How does an antibody hold a surface where charged side chains lie beside greasy ones? The site on this phage protein mixes lysines and glutamates with aliphatic and aromatic residues, spread over helix, strands and loops.

Target sequence: MVSAKRKAIESLYIGKCIITEYKEVRNEVTKITKHREVSVVTDQPCKLSFERISSVNQSDGAKAVTQAVKLFIAPEIVIKPGSKITVTQNGVTTDYQNSGEPARYSSHQEIMLELFKGWA

Starting antibody Fv: VH: EVQLVESGGGLVQPGGSLRLSCAASGFTFSDYDMNWVRQAPGKGLEWVGEIGYKDLRYTTHYAESVKGRFTISRDDSKNSLYLQMNSLKTEDTAVYYCARFNERVDYAMSGDEAADPWGQGTTVTVSS VL: DIVMTQTPLSLSVTPGQPASISCKSSQSLSPDYGKNYFNWVLQKPGQSPQRLIYEVSKRDSGVPDRFSGSGSGTDFTLKISRVEAEDVGVYYCMQLWDDPTFGQGTKLEIK

In silico complex, binder last:
């Protein structure tokens, strides 16, 4: 059952995300195990909030962008360490990874993100 | 240390209005949801409403008994929480507390971040 | 709204004797991700309320171990193994699953 508080917070979710794991997958016909990208969550409503964007080394044409990004997402969604979190919001799609433990509430969870750095 | 101090209570006639304030100190006010709770004389605690923090865009929720008459707002630059009470009724007579509730149930927090501070309260009396 | 129902509403206890307070919620406070959004709050005479127990069973700093909380789902219990004079006050159960609501309160007195 979804609480009234959760419904109100979810009304703020204008983004969508895909959560992808890089894991061993066994082909049951060939019996060969390979590492593959596996989308474990798709089309998930969410919200990005930007805590701070570094005011950067912009004037000389080089960019250094620091994204202090917070993800708001349903509390039951599990994001394993090392997952890729692809978020589309306001027409912009960006790959992230979690950068800390989630703050979990009854209505949602808040997860600090950093740009995805590739599979380990 | 974390402190919440309410003010603005007083005597008001039915149908009147009153604005309560809550001054916060000792924590990063803009990072927390804030709540109003009231206690009528000789009665238990009744939640009045909540306002979300800045990343929740200050969304508000109210108890049914006050919905449409009370408005919660905040000014993060002044570390202040407000309760605007309109169309007051005699049953609104109570001590009004501001409170920060720790609604997180994840891993342990310590110190001022883990506390559930309440103010001392401010008394509102609605009477002819 | 989630209704919290406490029993008893009044409790008179001889010092050194145990006490038990029950609280039932109108719906489960145990979501699928394994957390309970349930606290106990104590209001001592002439004071503001203060949290005593959080997440069902975790004692706040300074709360003696004679206080213990238990329960899950819709049924919750606060126990005091040996009541002392300083324990007098009104005990409220409280849920944080949705918009907060409180039980009616249980007044603890010393006989």
């Amino acid at each position: 059952m979804v609480s009234a508080k959760r419904k109100a917070i979810e009304s703020l979710y204008i983004g969508k995300c895909i959560i992808t794991e890089y894991k061993e997958v066994r082909n049951e016909v060939t019996k060969i195990t390979k590492h593959r990208e596996v989308s474990v969550v798709t089309d998930q409503p969410c919200k990005l909030s930007f805590e701070r964007i570094s005011s950067v080394n912009q004037s000389d044409g080089a960019k250094a962008v620091t994204q202090a990004v917070k993800l708001f997402i349903a509390p039951e969604i599990v994001i394993k360490p090392g997952s890729k979190i692809t978020v589309t919001q306001n027409g912009v799609t960006t790959d992230y990874q979690n950068s800390g433990e989630p703050a979990r509430y009854s209505s949602h969870q808040e997860i600090m993100l950093e740009l995805f750095k590739g599979w380990a | 240390e974390v402190q919440l101090v309410e003010s603005g209570g007083g005597l008001v006639q039915p149908g009147g209005s009153l604005r309560l304030s809550c001054a916060a100190s000792g924590f990063t006010f803009s990072d927390y949801d804030m709540n109003w709770v009231r206690q009528a004389p000789g009665k238990g605690l009744e939640w009045v409403g909540e306002i979300g923090y800045k990343d929740l865009r200050y969304t508000t929720h109210y108890a049914e008994s006050v919905k449409g008459r009370f408005t919660i707002s905040r000014d993060d630059s002044k570390n202040s929480l407000y309760l605007q009470m309109n169309s007051l009724k005699t049953e609104d007579t109570a001590v009004y507390y501001c409170a920060r509730f720790n609604e997180r149930v994840d891993y342990a927090m310590s110190g001022d971040e883990a506390a559930d501070p309440w103010g001392q309260g401010t008394t509102v009396t609605v009477s002819s | 709204d989630i209704v919290m129902t406490q029993t008893p509403l009044s409790l008179s206890v001889t010092p050194g004797q145990p006490a038990s307070i029950s609280c039932k919620s109108s719906q489960s406070l145990s979501p699928d991700y394994g957390k309970n959004y349930f606290n106990w709050v104590l209001q001592k005479p002439g004071q503001s309320p203060q949290r005593l127990i959080y997440e069902v069973s975790k004692r706040d700093s300074g709360v003696p171990d004679r206080f213990s909380g238990s329960g899950s789902g819709t049924d919750f219990t606060l126990k005091i193994s040996r009541v002392e004079a300083e324990d007098v006050g009104v005990y409220y159960c409280m849920q944080l699953w949705d918009d907060p609501t409180f039980g009616q309160g249980t007044k603890l007195e010393i006989k």

All structures here were modelled, and all outcomes were predicted from them rather than measured. Numbering runs sequentially along each chain, and each variant was made from, and compared with, the best design so far, the incumbent.

The predicted change in binding for heavy-chain R104→W/D106→F was a decrease. Both original residues had rested against target A103, with the arginine also touching Y105 and the aspartate hydrogen-bonding to the backbone of target R104. The variant could not be placed reliably, so no new contacts explained the loss.

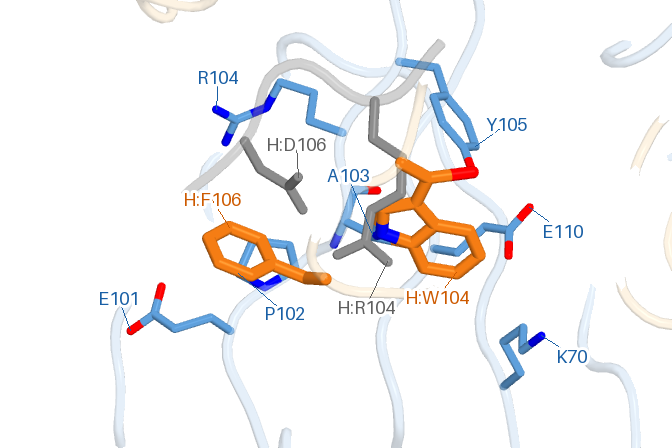
Heavy-chain R104→W/D106→F near target A103, R104 and Y105, with old side chains gray, new ones orange and target residues blue. These views use one predicted model apiece and draw its polar contacts as dashes; a bond that most other predictions lack is treated as absent in the text.

Heavy-chain E50→W/D106→G was expected to strengthen binding, and became the incumbent. Tryptophan replaced a salt bridge to target K5 with packing against K5 and I9, while glycine gave up the aspartate's contacts. A lysine has a hydrocarbon stem that a broad ring can cover, which may have helped, though neither mutation was tested alone.

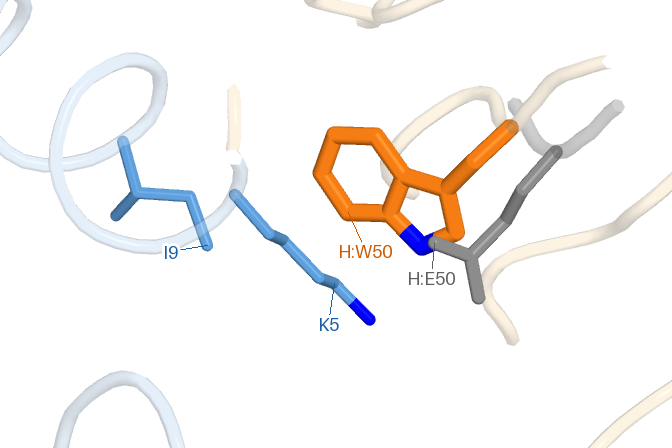
Heavy-chain E50→W beside target K5 and I9.

For light-chain D32→S/W97→K, predicted affinity improved, and both mutations were carried forward. The tryptophan had only grazed target M1, S3 and S106, whereas the lysine made a backbone hydrogen bond to S106. That bond needs no particular side chain, and position 32 had no lasting contact before or after, so the cause remained unclear.

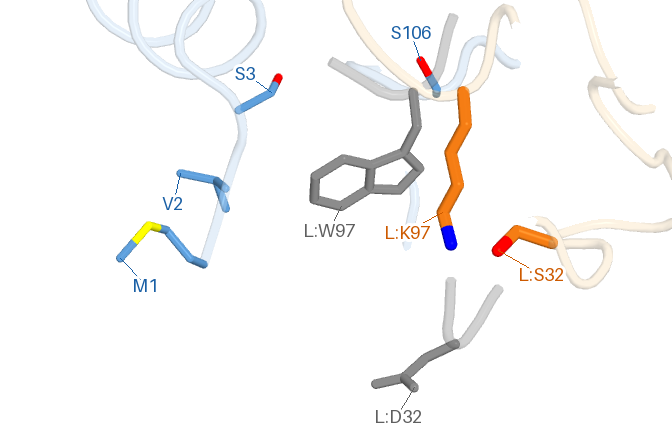
Light-chain D32→S/W97→K with target M1, S3 and S106.

Light-chain L96→K/K97→Y probably impaired binding, by the computation, and was dropped. Position 96 still only brushed target S106, while the tyrosine kept the backbone bond and added packing there. Elsewhere, heavy-chain W50 lost target I9, a reminder that a local gain can accompany a distant loss.

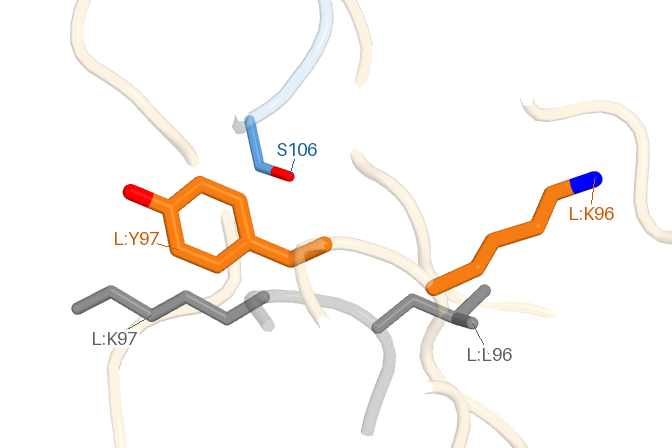
Light-chain L96→K/K97→Y around target S106.

Per the model, heavy-chain R104→E/light-chain Y33→V probably left recognition about the same, so the incumbent stayed. Glutamate lost the arginine's hydrogen bond to target Y105 but lay against A103 and Y105, suggesting that positive charge was not essential there. Valine retained contact with target R104 but not P75.

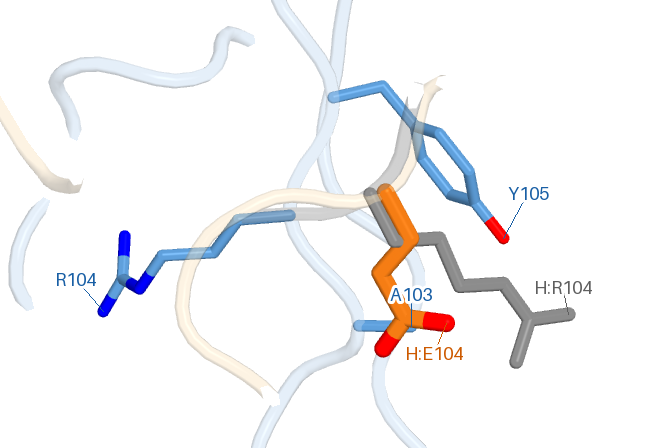
Heavy-chain R104→E beside target A103, R104 and Y105.

The computed effect of heavy-chain W50→E/light-chain K97→W was a large decrease in binding. These reversions restored the salt bridge to target K5 and packing on S106, but removed the ring from K5 and I9, and the antibody shifted on the target. Charges must shed water to pair, so a salt bridge is not automatically worth more than packing.

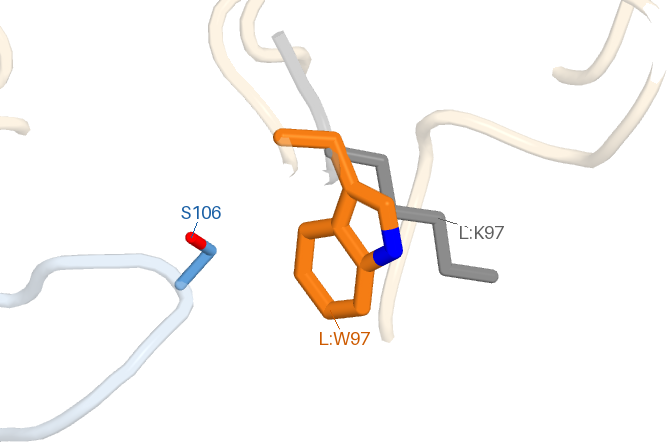
Light-chain K97→W next to target S106.

Heavy-chain W50→E/D55→E was expected to weaken binding. Position 50 again exchanged packing for a salt bridge to target K5. At position 55, the longer acid lost its salt bridge to target K70, gained a hydrogen bond to S49 and pressed against the like-charged E51. Either mutation could have been responsible.

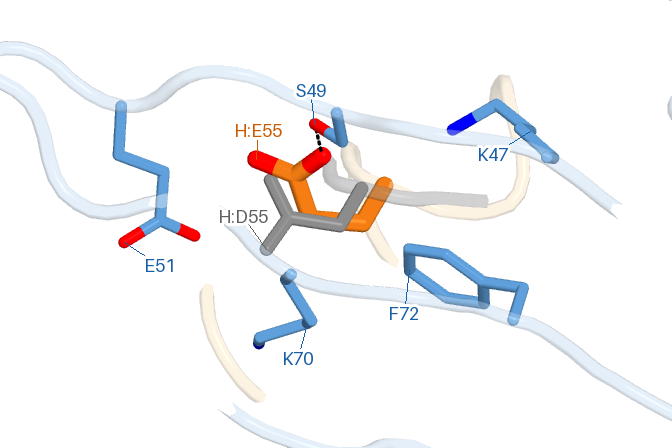
Heavy-chain D55→E among target K47, S49, E51, K70 and F72.

With heavy-chain Y53→R/G106→K, modelled affinity was compromised. The tyrosine had hydrogen-bonded to both target K70 and E110. Arginine paired with E110 but brought positive charge close to K70, a plausible penalty. The new lysine's packing on target A103 did not rescue the variant.

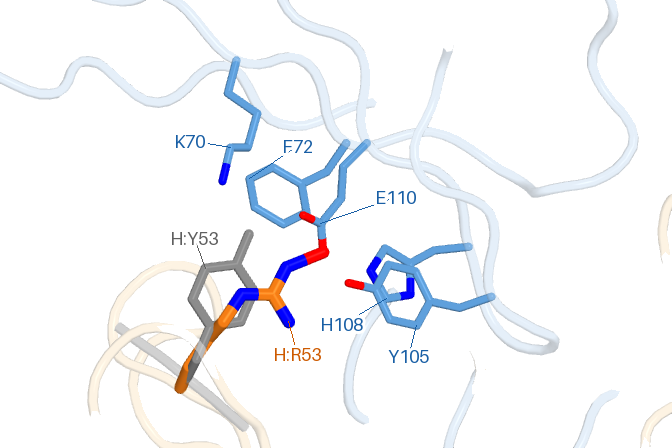
Heavy-chain Y53→R near target K70, H108 and E110.

Heavy-chain Y53→E/light-chain D99→A probably impaired binding severely, according to the prediction. The tyrosine had bridged target K70 and E110, while the aspartate had scarcely reached K5. No dependable complex emerged, so it is only an inference that a neutral hydroxyl suited those opposite charges better than an acid or a base.

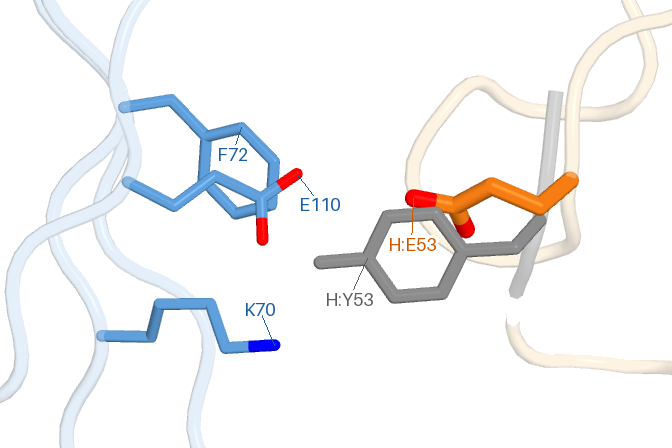
Heavy-chain Y53→E with target K70, F72 and E110.

For heavy-chain D55→E/light-chain D99→P, the predicted change was a decrease in binding. This time the glutamate kept the salt bridge to target K70 and the packing on F72, and proline lost only a glancing contact with K5. The contacts offered little explanation, although proline may have constrained its loop unfavorably.

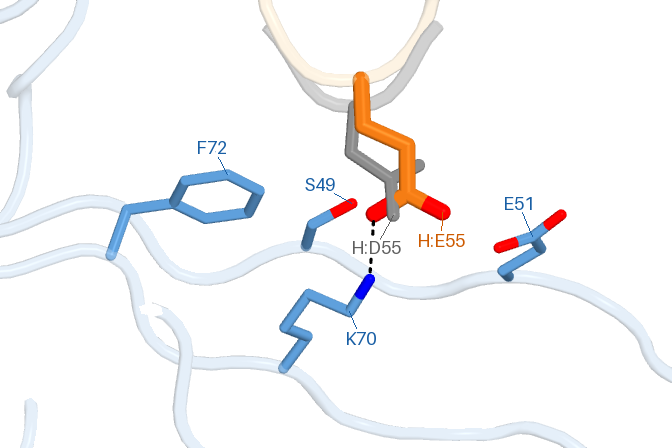
Heavy-chain D55→E beside target S49, E51, K70 and F72.

Heavy-chain D55→E/E103→D was expected to strengthen binding greatly, and became the incumbent. Heavy-chain E55 now formed its salt bridge with target K47 instead of K70 and hydrogen-bonded to S49. The shorter acid at position 103 left target K5, packed on Y105 and hydrogen-bonded to the backbone and side chain of S106. Since D55→E had appeared in losing variants, crediting the aspartate is tempting, but the pair may have worked together.

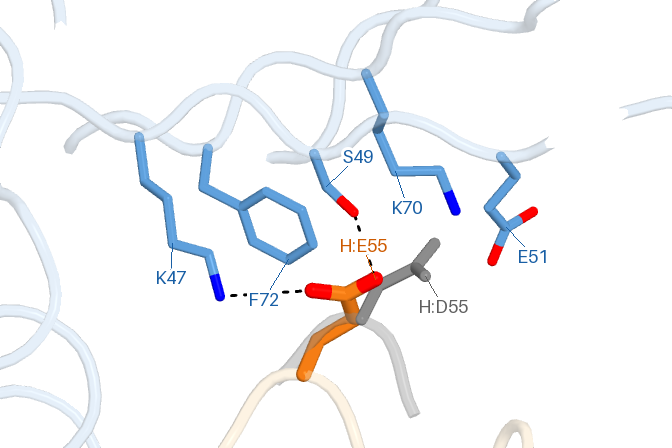
Heavy-chain D55→E with target K47, S49, E51, K70 and F72.

Predicted affinity for light-chain S32→T/Y33→H was badly compromised. Threonine lost a faint contact with target E76, and histidine kept P75 and E76 but no longer reached target R104. Heavy-chain E55 also lost its hydrogen bonds to target K47 and S49, so the cost may have extended beyond the mutated loop.

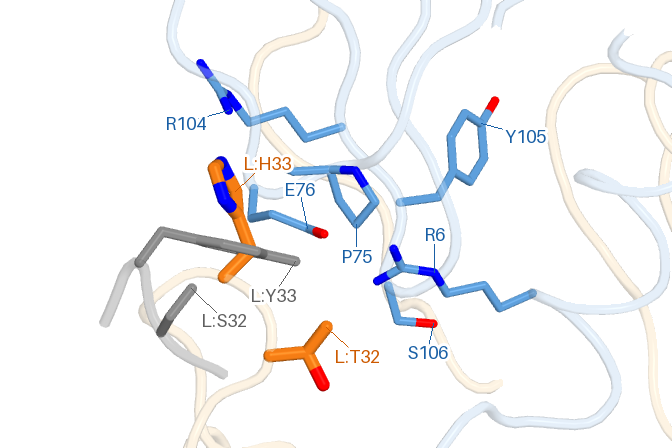
Light-chain S32→T/Y33→H near target P75, E76 and R104.

Heavy-chain L56→E/D103→E probably impaired binding greatly, as modelled, and gave no trustworthy structure. The leucine had nestled against target K5, A8 and I9, a largely nonpolar patch where a carboxylate would presumably be costly to bury. Lengthening the acid at position 103 may also have undone the bonds to target S106.

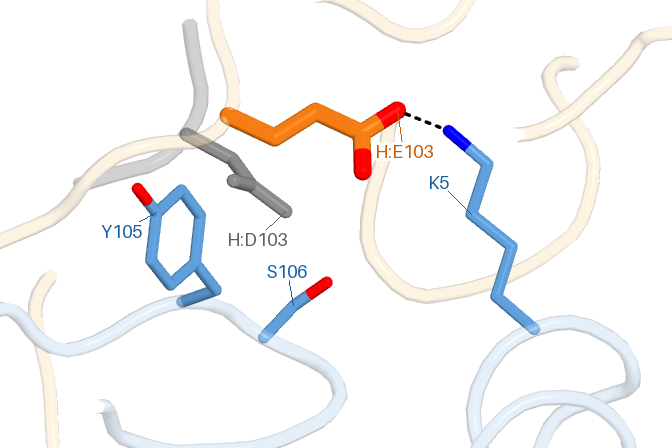
Heavy-chain D103→E with target K5, Y105 and S106.

Per the model, heavy-chain D103→K/light-chain Y33→W probably impaired recognition severely. Lysine lost the hydrogen bonds to target S106 and only skimmed Y105, while tryptophan held target R104 but lost P75 and E76. The antibody also moved. Lysine's charged amine cannot accept hydrogen bonds as a carboxylate does, which may have contributed.

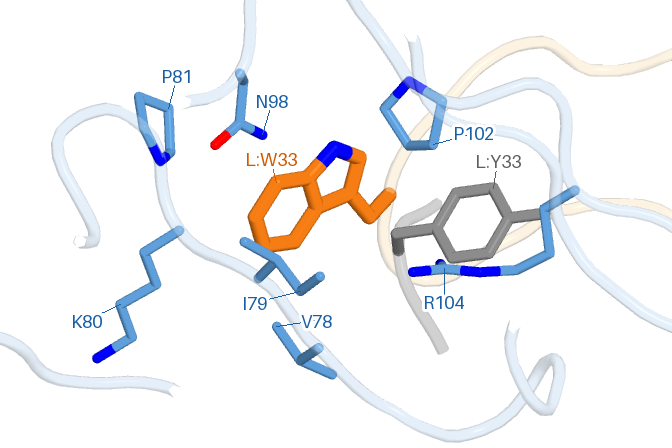
Light-chain Y33→W near target P102 and R104, with the old binder laid onto the new pose.

The computed change for heavy-chain W50→Y/L56→V was a large decrease in binding. Tyrosine still lay against target K5, but valine touched only I9, where leucine had also covered K5 and A8. Both substitutions were conservative, yet together the smaller side chains may have left the helix poorly covered.

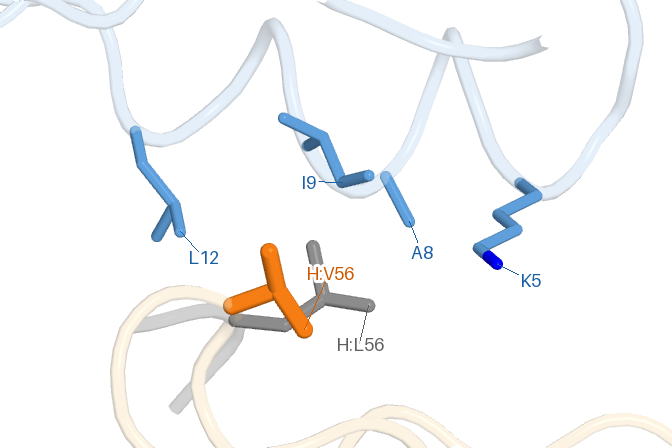
Heavy-chain L56→V beside target K5, A8, I9 and L12.

Heavy-chain W50→F/light-chain Y33→F was expected to weaken binding greatly. The heavy-chain ring still met target K5, and the light-chain ring kept P75 and E76 but lost target R104. Heavy-chain L56 and V105 also lost packing on target K5 and R104, respectively. Aromatic character alone was apparently not enough for this pair of positions.

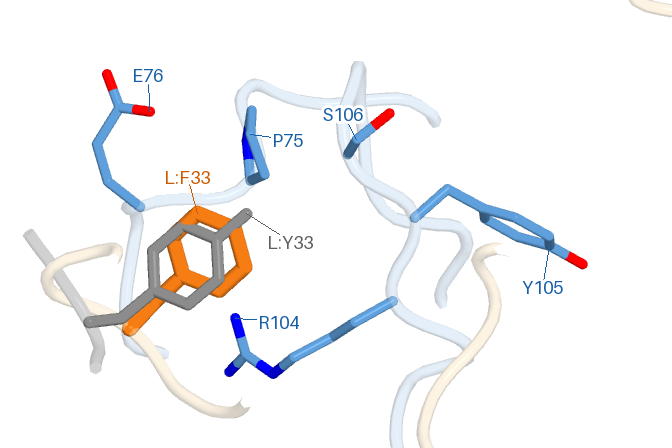
Light-chain Y33→F near target P75, E76 and R104.

The best design overall carried heavy-chain E50→W/D55→E/E103→D/D106→G and light-chain D32→S/W97→K, and was predicted to bind far better than the starting antibody.

Final sequence: VH: EVQLVESGGGLVQPGGSLRLSCAASGFTFSDYDMNWVRQAPGKGLEWVGWIGYKELRYTTHYAESVKGRFTISRDDSKNSLYLQMNSLKTEDTAVYYCARFNDRVGYAMSGDEAADPWGQGTTVTVSS VL: DIVMTQTPLSLSVTPGQPASISCKSSQSLSPSYGKNYFNWVLQKPGQSPQRLIYEVSKRDSGVPDRFSGSGSGTDFTLKISRVEAEDVGVYYCMQLKDDPTFGQGTKLEIK

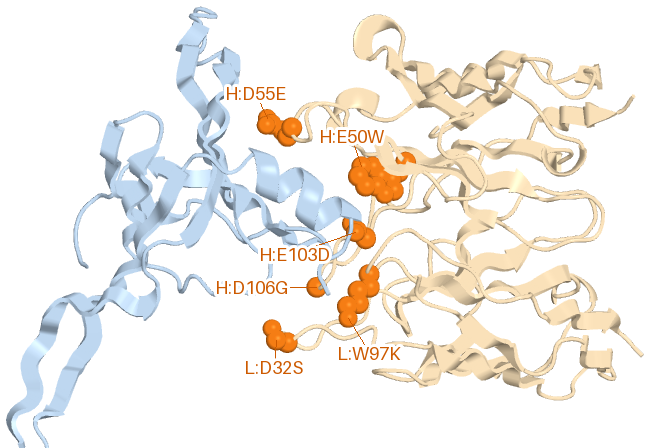
The final complex, with the target pale blue, the binder pale orange and side chains that differ from the start as orange spheres.

Along the target's helix, the predictions favored generous nonpolar cover: tryptophan at heavy-chain 50 on target K5 and leucine at heavy-chain 56 across K5, A8 and I9, with heavy-chain D33 pairing with the lysine's charge. Over the strands, they favored a neutral tyrosine at heavy-chain 53 bonding to target E110. Glutamate at heavy-chain 55, reaching target K47 and S49, was favored only alongside aspartate at heavy-chain 103, which engaged Y105 and S106. Heavy-chain V105 paired backbones with target R104, and tyrosine at light-chain 33 spanned target P75, E76 and R104, although valine was tolerated in one earlier pairing.

Because the mutations came in pairs, the warnings are provisional. The predictions argued against charge at heavy-chain 53 or 56, smaller side chains at heavy-chain 50 and 56, a longer acid or a base at heavy-chain 103, and other rings at light-chain 33.